The binder covered a stretch of 8-oxo-dGTP diphosphatase from Halodesulfovibrio where strands, loops and part of a helix meet. This surface mixed aromatic and aliphatic side chains with charged ones.

Target sequence: MKKAITVVAGIVWDGERYLAARRPANAPFGGFWEFPGGKIEPGETPEAALVREFQEELDITPTEWKYWQTLTHEYEELIVTLLFFHITAFEGTLIPQEGHTVQWVMPHEACELDFLKADIPIVQALTTLA

Starting nanobody: QVQLVESGGGLVQPGGSLRLSCAASGITIGDLVAGWYRQAPGKQRELVARSASGRKPYYADSVKGRFTISRDNDKSTVYLQMNSLKPEDTAVYYCNIGKDGIYKYVDDSSWGQGTQVTVSS

Predicted complex (target, then binder):
Amino acid sequence: MKKAITVVAGIVWDGERYLAARRPANAPFGGFWEFPGGKIEPGETPEAALVREFQEELDITPTEWKYWQTLTHEYEELIVTLLFFHITAFEGTLIPQEGHTVQWVMPHEACELDFLKADIPIVQALTTLA
Amino acid sequence: QVQLVESGGGLVQPGGSLRLSCAASGITIGDLVAGWYRQAPGKQRELVARSASGRKPYYADSVKGRFTISRDNDKSTVYLQMNSLKPEDTAVYYCNIGKDGIYKYVDDSSWGQGTQVTVSS
């Protein structure tokens, strides 16, 4: 049985733009873009994980969100289930805490960014939201 | 087990060339992200070049036009051709190879031990 993990990710909206985060250049896979988020810890709800991860990574606290969809990616040794949430409100001043560079992008602009493979279907789906 | 062996480093004069190799065993590199990083004494390790299947190569601005990353999938080897070397390129060069996927959630990448490049007049 393959190892399985569940992660949460957030699409933070400001008008028609959403937040994209670029991995630090000195990390593995440096320079790739991703949606902020992380693993759900034992005993944690997806919503609690979402709040915790955004506090840890960006120093903001999501206050309004809506579950959107789930993607499952199967690798040779691992199954990753990603729960995506729209985030439409937050408290705090957004300050990257882990060395990410952030950018507010139109959905069509995001298609030109090198997103992690698991996020590409989400980037594409966001171009068709009216 | 995945093992990465870097080679090809050495001492070279400014303006010279070196070709670094990263030989991978235990994996097929065709679907992987491969990156060359460097670290000079007292500095943070920095990404120099990155190759991933189906994506354009990435190069740091400081090496663009001078360095070329390439792969030989049949030999499971990643290369960094370094031309027009400058003293500022002196560093230990590291290869990192991992699956093109969700690193943030699972870090399955591997690093080599590094190979020294010294550019001095």

Both chains were numbered sequentially, without an antibody numbering scheme. All structures and binding outcomes were computed, and none was checked by experiment. Each candidate carried mutations in the binder and was compared with the reference, the best design so far. The first reference was the starting nanobody, which had no reliable modelled placement on the target.

A52G/I102N/K104I was predicted to weaken binding. It removed a methyl group from CDR2 and, in CDR3, traded a hydrophobic residue for an amide and a cation for a hydrophobic residue. Neither design docked convincingly, so contacts could not explain the result.

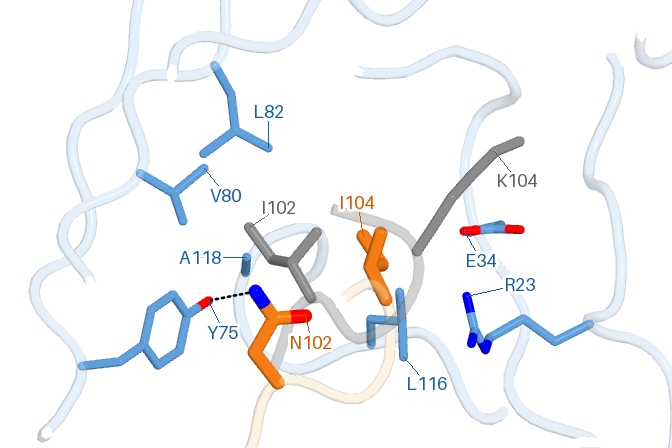
I102N/K104I near target E34, Y75 and L116, with old side chains gray, new ones orange and target residues blue. Only one of the repeated predictions is pictured each time, with dashes for its possible hydrogen bonds; some don't hold up in repeat predictions, and the text doesn't count them.

D100L/G101P came out behind in the prediction. Leucine removed a negative charge from CDR3 and proline restricted its backbone, but the placement remained uncertain.

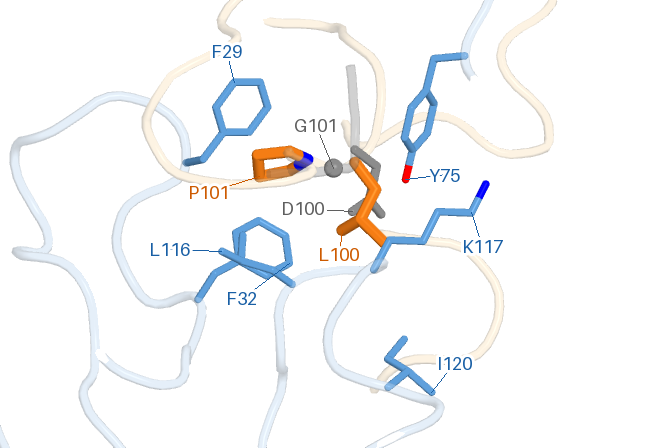
D100L/G101P with target F29, Y75 and K117.

R50I/Y103V was expected to be a weaker binder. Branched hydrophobic residues replaced a CDR2 arginine and a CDR3 tyrosine, with no dependable interface to interpret.

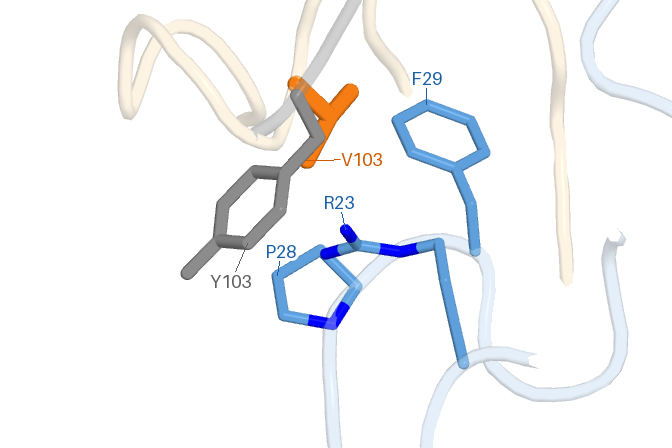
Y103V with target R23, P28 and F29.

With G101P/K104D, predicted binding weakened. This candidate stiffened CDR3 and reversed one of its charges, and its position stayed unresolved.

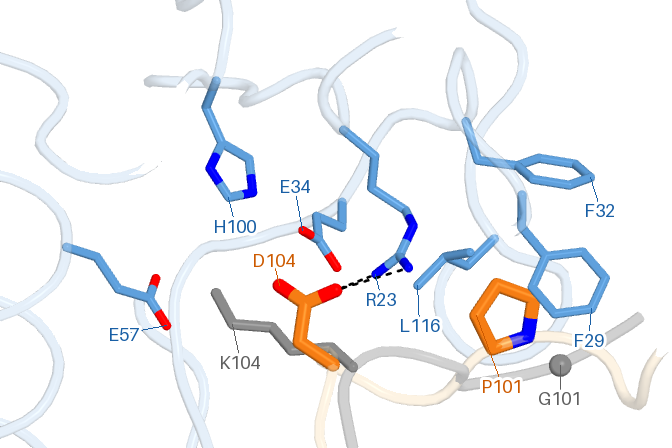
G101P/K104D with target R23, E34 and E57.

R55L/G98K/G101R was predicted to bind more weakly. CDR2 lost a positive charge and two CDR3 glycines became long cations, again without trustworthy contacts.

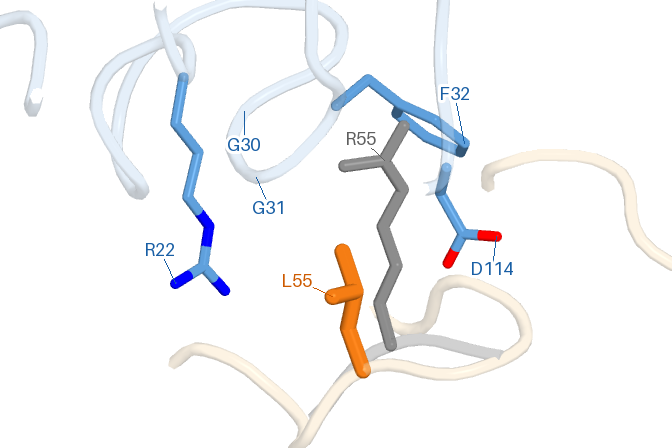
R55L near target F32 and D114, with the old binder overlaid on the new pose.

R55D/I102Y fell behind in the prediction. A charge reversal in CDR2 and an added ring in CDR3 left the docking in doubt.

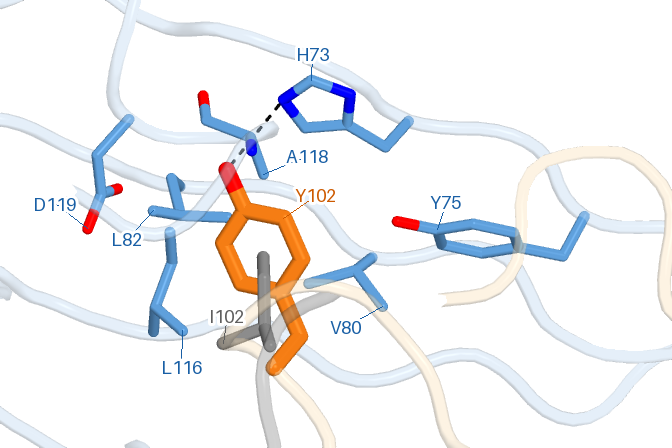
I102Y with target H73, Y75 and A118.

A52P/G101N was expected to weaken binding. Proline constrained CDR2 and asparagine added a polar group to CDR3, but no reliable pose emerged to show why that mattered.

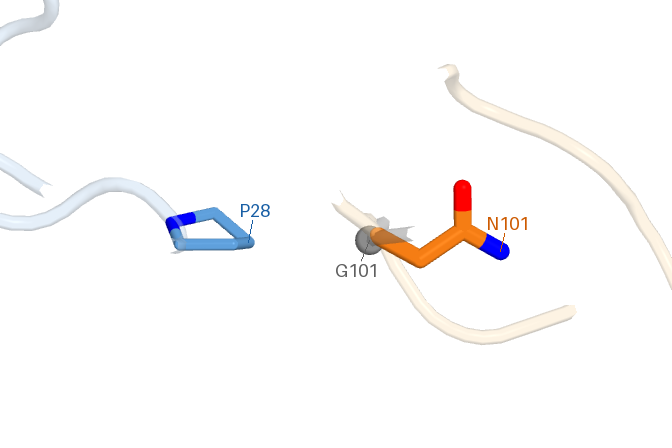
G101N near target P28, with the old binder overlaid on the new pose.

R50H/Y105S was predicted to bind far more tightly and became the reference. The nanobody now had a definite placement. Its H50, in CDR2, lay against target F32 and hydrogen-bonded to the backbone of target G30. Its S105, in CDR3, nestled against target G38 and K39, hydrogen-bonding to the latter's backbone. Shorter polar side chains may have allowed a close approach to exposed backbone, although neither mutation was tested alone.

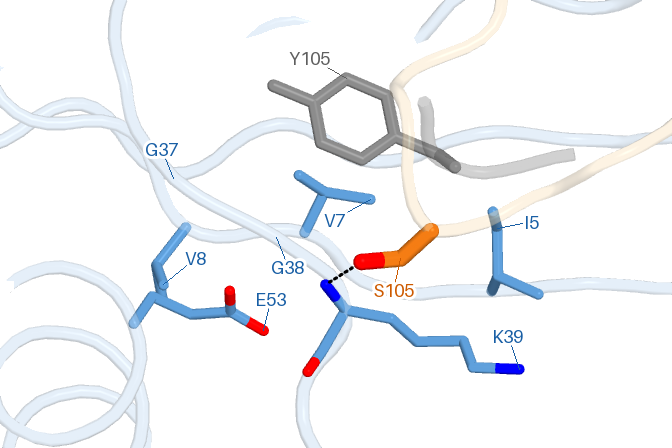
Y105S with target V7, G38 and K39.

Y58L/N96W came out ahead in the prediction and was carried forward. In the binder's CDR2, Y58 had grazed target R22, whereas leucine rested on target G31. In CDR3, N96 had only brushed target P28, whereas tryptophan covered both P28 and F29. Binder H50 also reached F29. Broader nonpolar coverage of this loop plausibly outweighed contacts lost with target A9, G30 and E57.

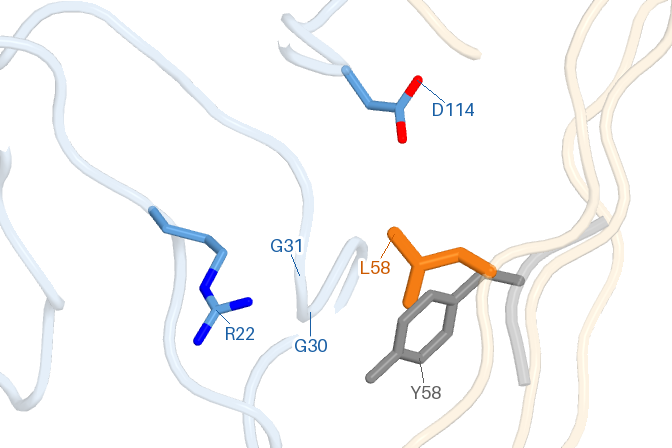
Y58L with target R22, G31 and D114.

V33D/G98P was expected to be a much weaker binder. Valine in CDR1 had touched target F29 and F32, but aspartate kept only F29. Proline in CDR3 made fuller contact with F29 than glycine had, yet binder H50 lost its hydrogen bond to target G30. Placing a carboxylate against aromatic rings was probably costly, since they could not replace the water it shed, though the proline may also have contributed.

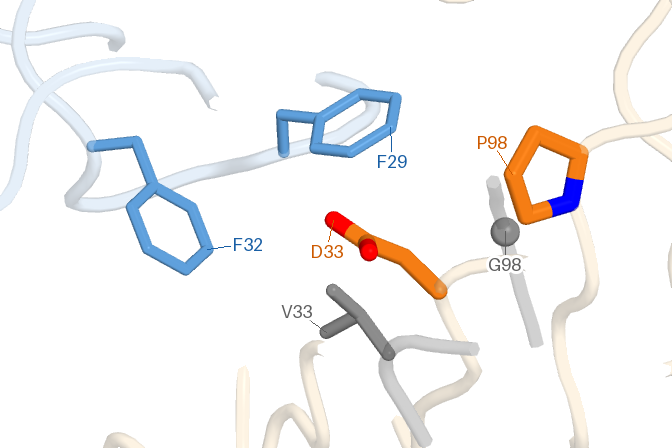
V33D/G98P with target F29 and F32.

R55V/G101A/I102V was predicted to weaken binding. Binder R55 had lain against target F32 and hydrogen-bonded to the backbone of F115, while valine merely skimmed target I120. Binder A101 gained contact with target H73, Y75 and V80, but the backbone hydrogen bonds from positions 101 and 102 to Y75 disappeared. V102 also scarcely reached target L78, which isoleucine had contacted along with Y75. These losses apparently outweighed the gains, including a new hydrogen bond from binder Y103 to target D119.

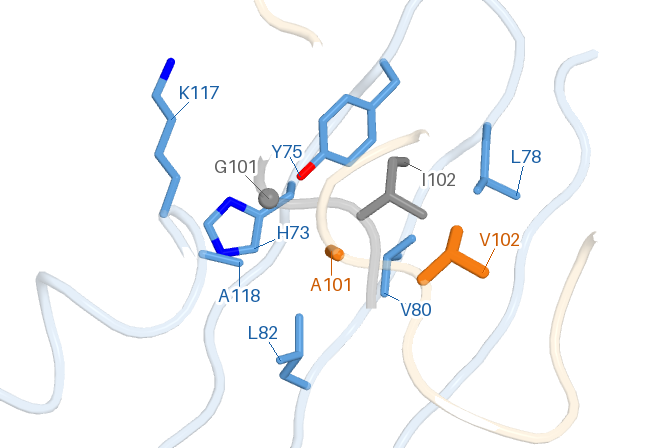
G101A/I102V with target H73, Y75 and L78.

G101P/I102W/Y103G was predicted to strengthen binding and became the reference, with a shifted pose. Binder P101 leaned on target Y75 in place of glycine's backbone hydrogen bond. W102 left isoleucine's partners, target Y75 and L78, to span H73, K117 and A118. G103 gave up tyrosine's contacts with target V7, L82 and F35 and formed a backbone hydrogen bond to target R23. A rigid residue, a broad ring and a flexible glycine may have reshaped the loop together. G101P had appeared earlier in candidates that fell behind, but with different partners and no settled pose.

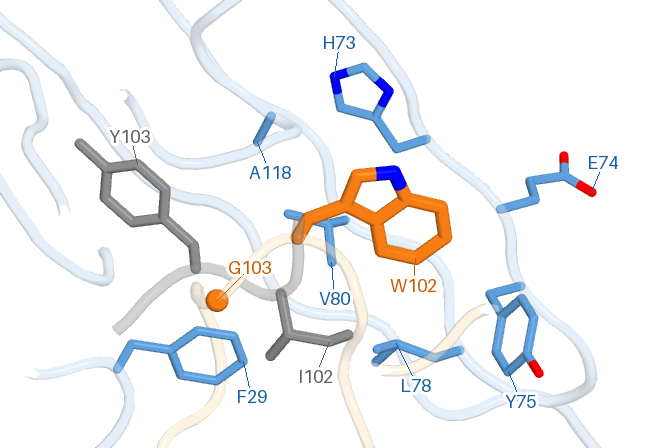
I102W/Y103G with target H73, Y75 and A118.

S105H/V106T left predicted binding about the same, and the reference was retained. Binder S105, which by now hydrogen-bonded to target K3, gave way to a histidine touching target I5 and L78. T106 kept valine's contact with target P28 and added F29. The extra packing may have offset the lost hydrogen bond.

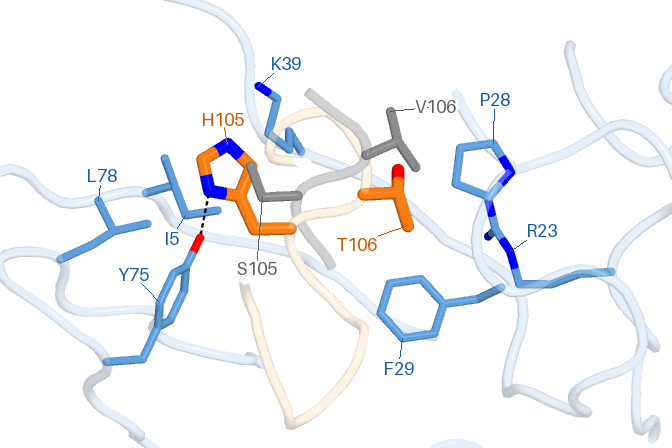
S105H/V106T with target I5, P28, F29 and L78.

W102V/S105Y was expected to be a weaker binder. Valine kept tryptophan's contact with target A118 but exchanged H73 and K117 for Y75 and V80. Tyrosine abandoned serine's bond to target K3 and lay by target V7, G38 and K39. Binder K104 also lost its packing against target V80 and L116, suggesting that moving bulk along CDR3 disturbed its neighbours.

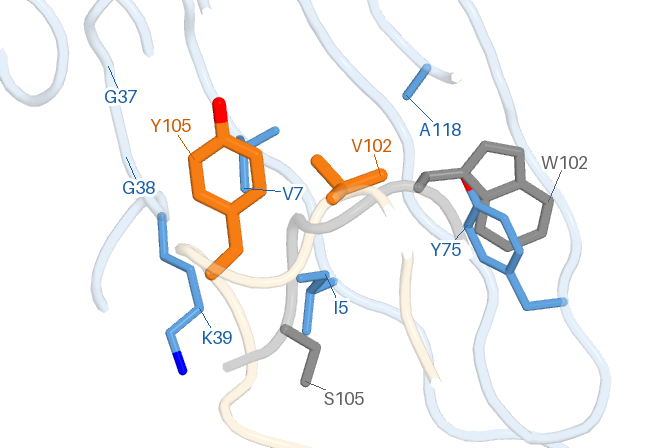
W102V/S105Y with target V7, K39, Y75 and A118.

P101S/S105D came out behind in the prediction. Serine made only glancing contact with target Y75, where proline had rested, and with F29. Aspartate traded the bond to target K3 for one to the backbone of K39, but came close to the similarly charged target E53. Repulsion and looser packing were both plausible causes.

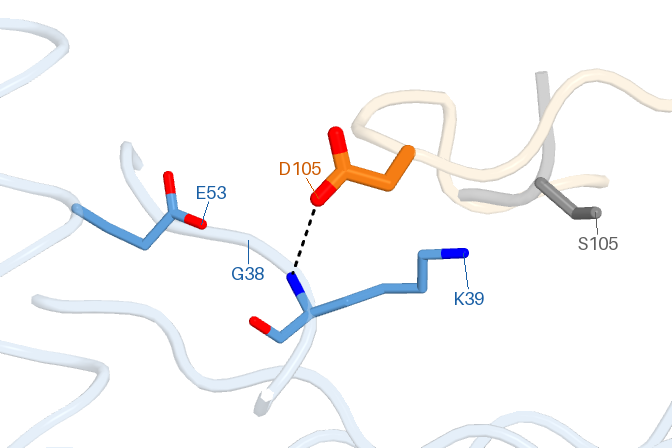
S105D near target K39 and E53, with the old binder overlaid on the new pose.

With L58I/G103A, the nanobody was predicted to bind more weakly. Isoleucine kept leucine's contact with target D114 but swapped G31 for F32. Alanine lost glycine's backbone bond to target R23 and hardly reached K39. The pose shifted, and binder W102 left target H73 and K117. Even one added methyl may have upset the loop, though the branching change at 58 could have contributed.

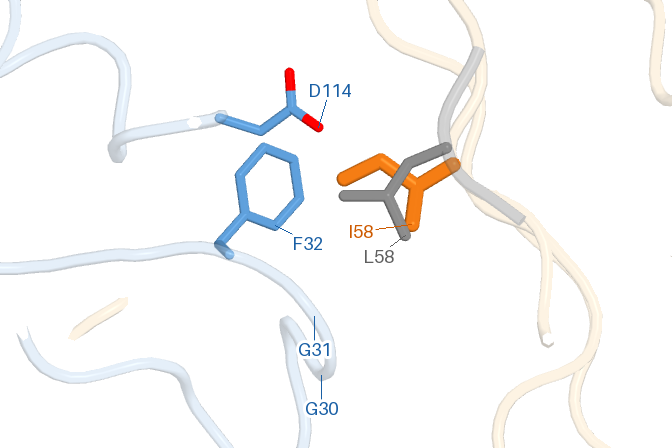
L58I with target G31, F32 and D114.

R55G/G103E was also predicted to weaken binding. Removing the arginine erased its hydrogen bond to target F115 and left no lasting contact there. Glutamate replaced glycine's bond to target R23 with a salt bridge to target K39, but the pose moved, separating binder W102 from target H73 and binder Y37 from target A27. The new ion pair apparently could not compensate.

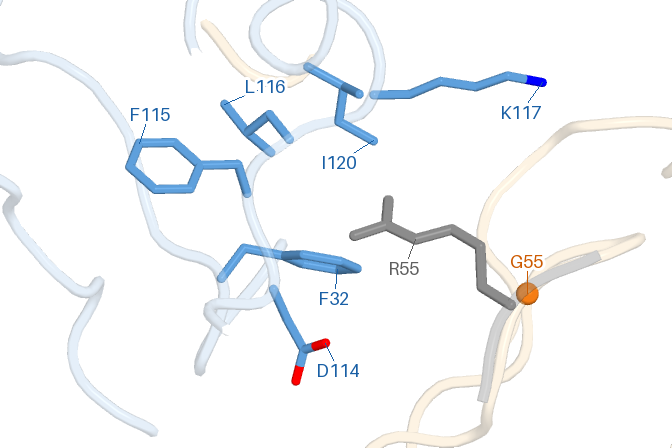
R55G with target F32, D114 and F115.

V33M/W102R fell far behind in the prediction. Binder V33 had met target F29 and F32, and W102 had met target H73, K117 and A118. With longer, flexible chains at both positions, the model no longer placed the nanobody reliably, so the responsible mutation could not be identified.

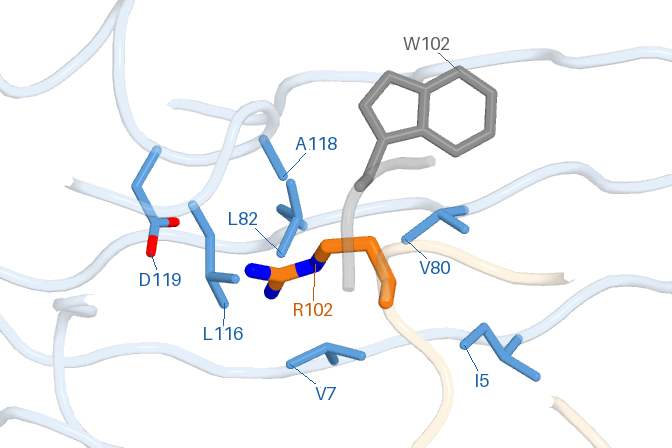
W102R near target V80, L116 and A118, with the variant overlaid on the earlier design's pose.

The best design overall combined R50H/Y105S, Y58L/N96W and G101P/I102W/Y103G. It had a confidently modelled interface and was predicted to bind far more tightly than the starting nanobody.

Final sequence: QVQLVESGGGLVQPGGSLRLSCAASGITIGDLVAGWYRQAPGKQRELVAHSASGRKPLYADSVKGRFTISRDNDKSTVYLQMNSLKPEDTAVYYCWIGKDPWGKSVDDSSWGQGTQVTVSS

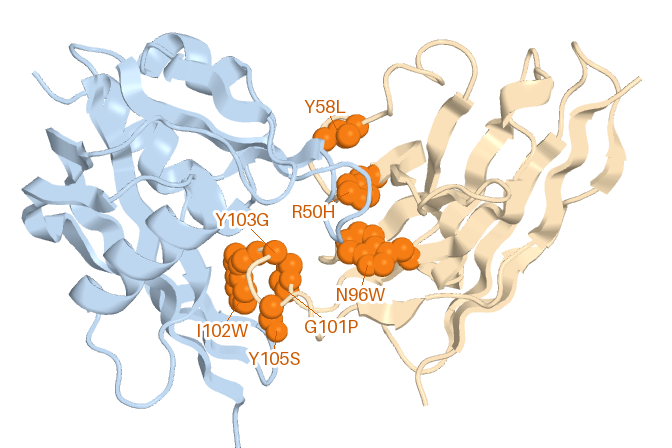
The final complex, with the target pale blue, the binder pale orange and side chains that differ from the start as orange spheres.

Because mutations always came in groups, the preferences at single positions remained inferences. Around the target's loop from A25 to F32, the predictions favored nonpolar cover from binder V33, L58, W96 and V106. They also favored hydrogen bonds to that loop's exposed backbone, supplied by binder H50 and the framework residues Y37 and L47. Binder R55 added a long donor reaching the backbone of target F115.

In CDR3, the predictions favored proline at 101 against target Y75, a broad aromatic at 102 across target H73, K117 and A118, and glycine at 103 beside target R23. Binder K104 suited a mixed patch, laying its hydrocarbon stem against target V80, L82, L116 and A118 while its charge paired with target E34 and D119. Binder S105 and D108 engaged target K3, although histidine at 105 was tolerated alongside T106.

The predictions disfavored candidates that put acid beside the target's phenylalanines or E53, removed the binder's R55, replaced its W102, or added a side chain to its G103.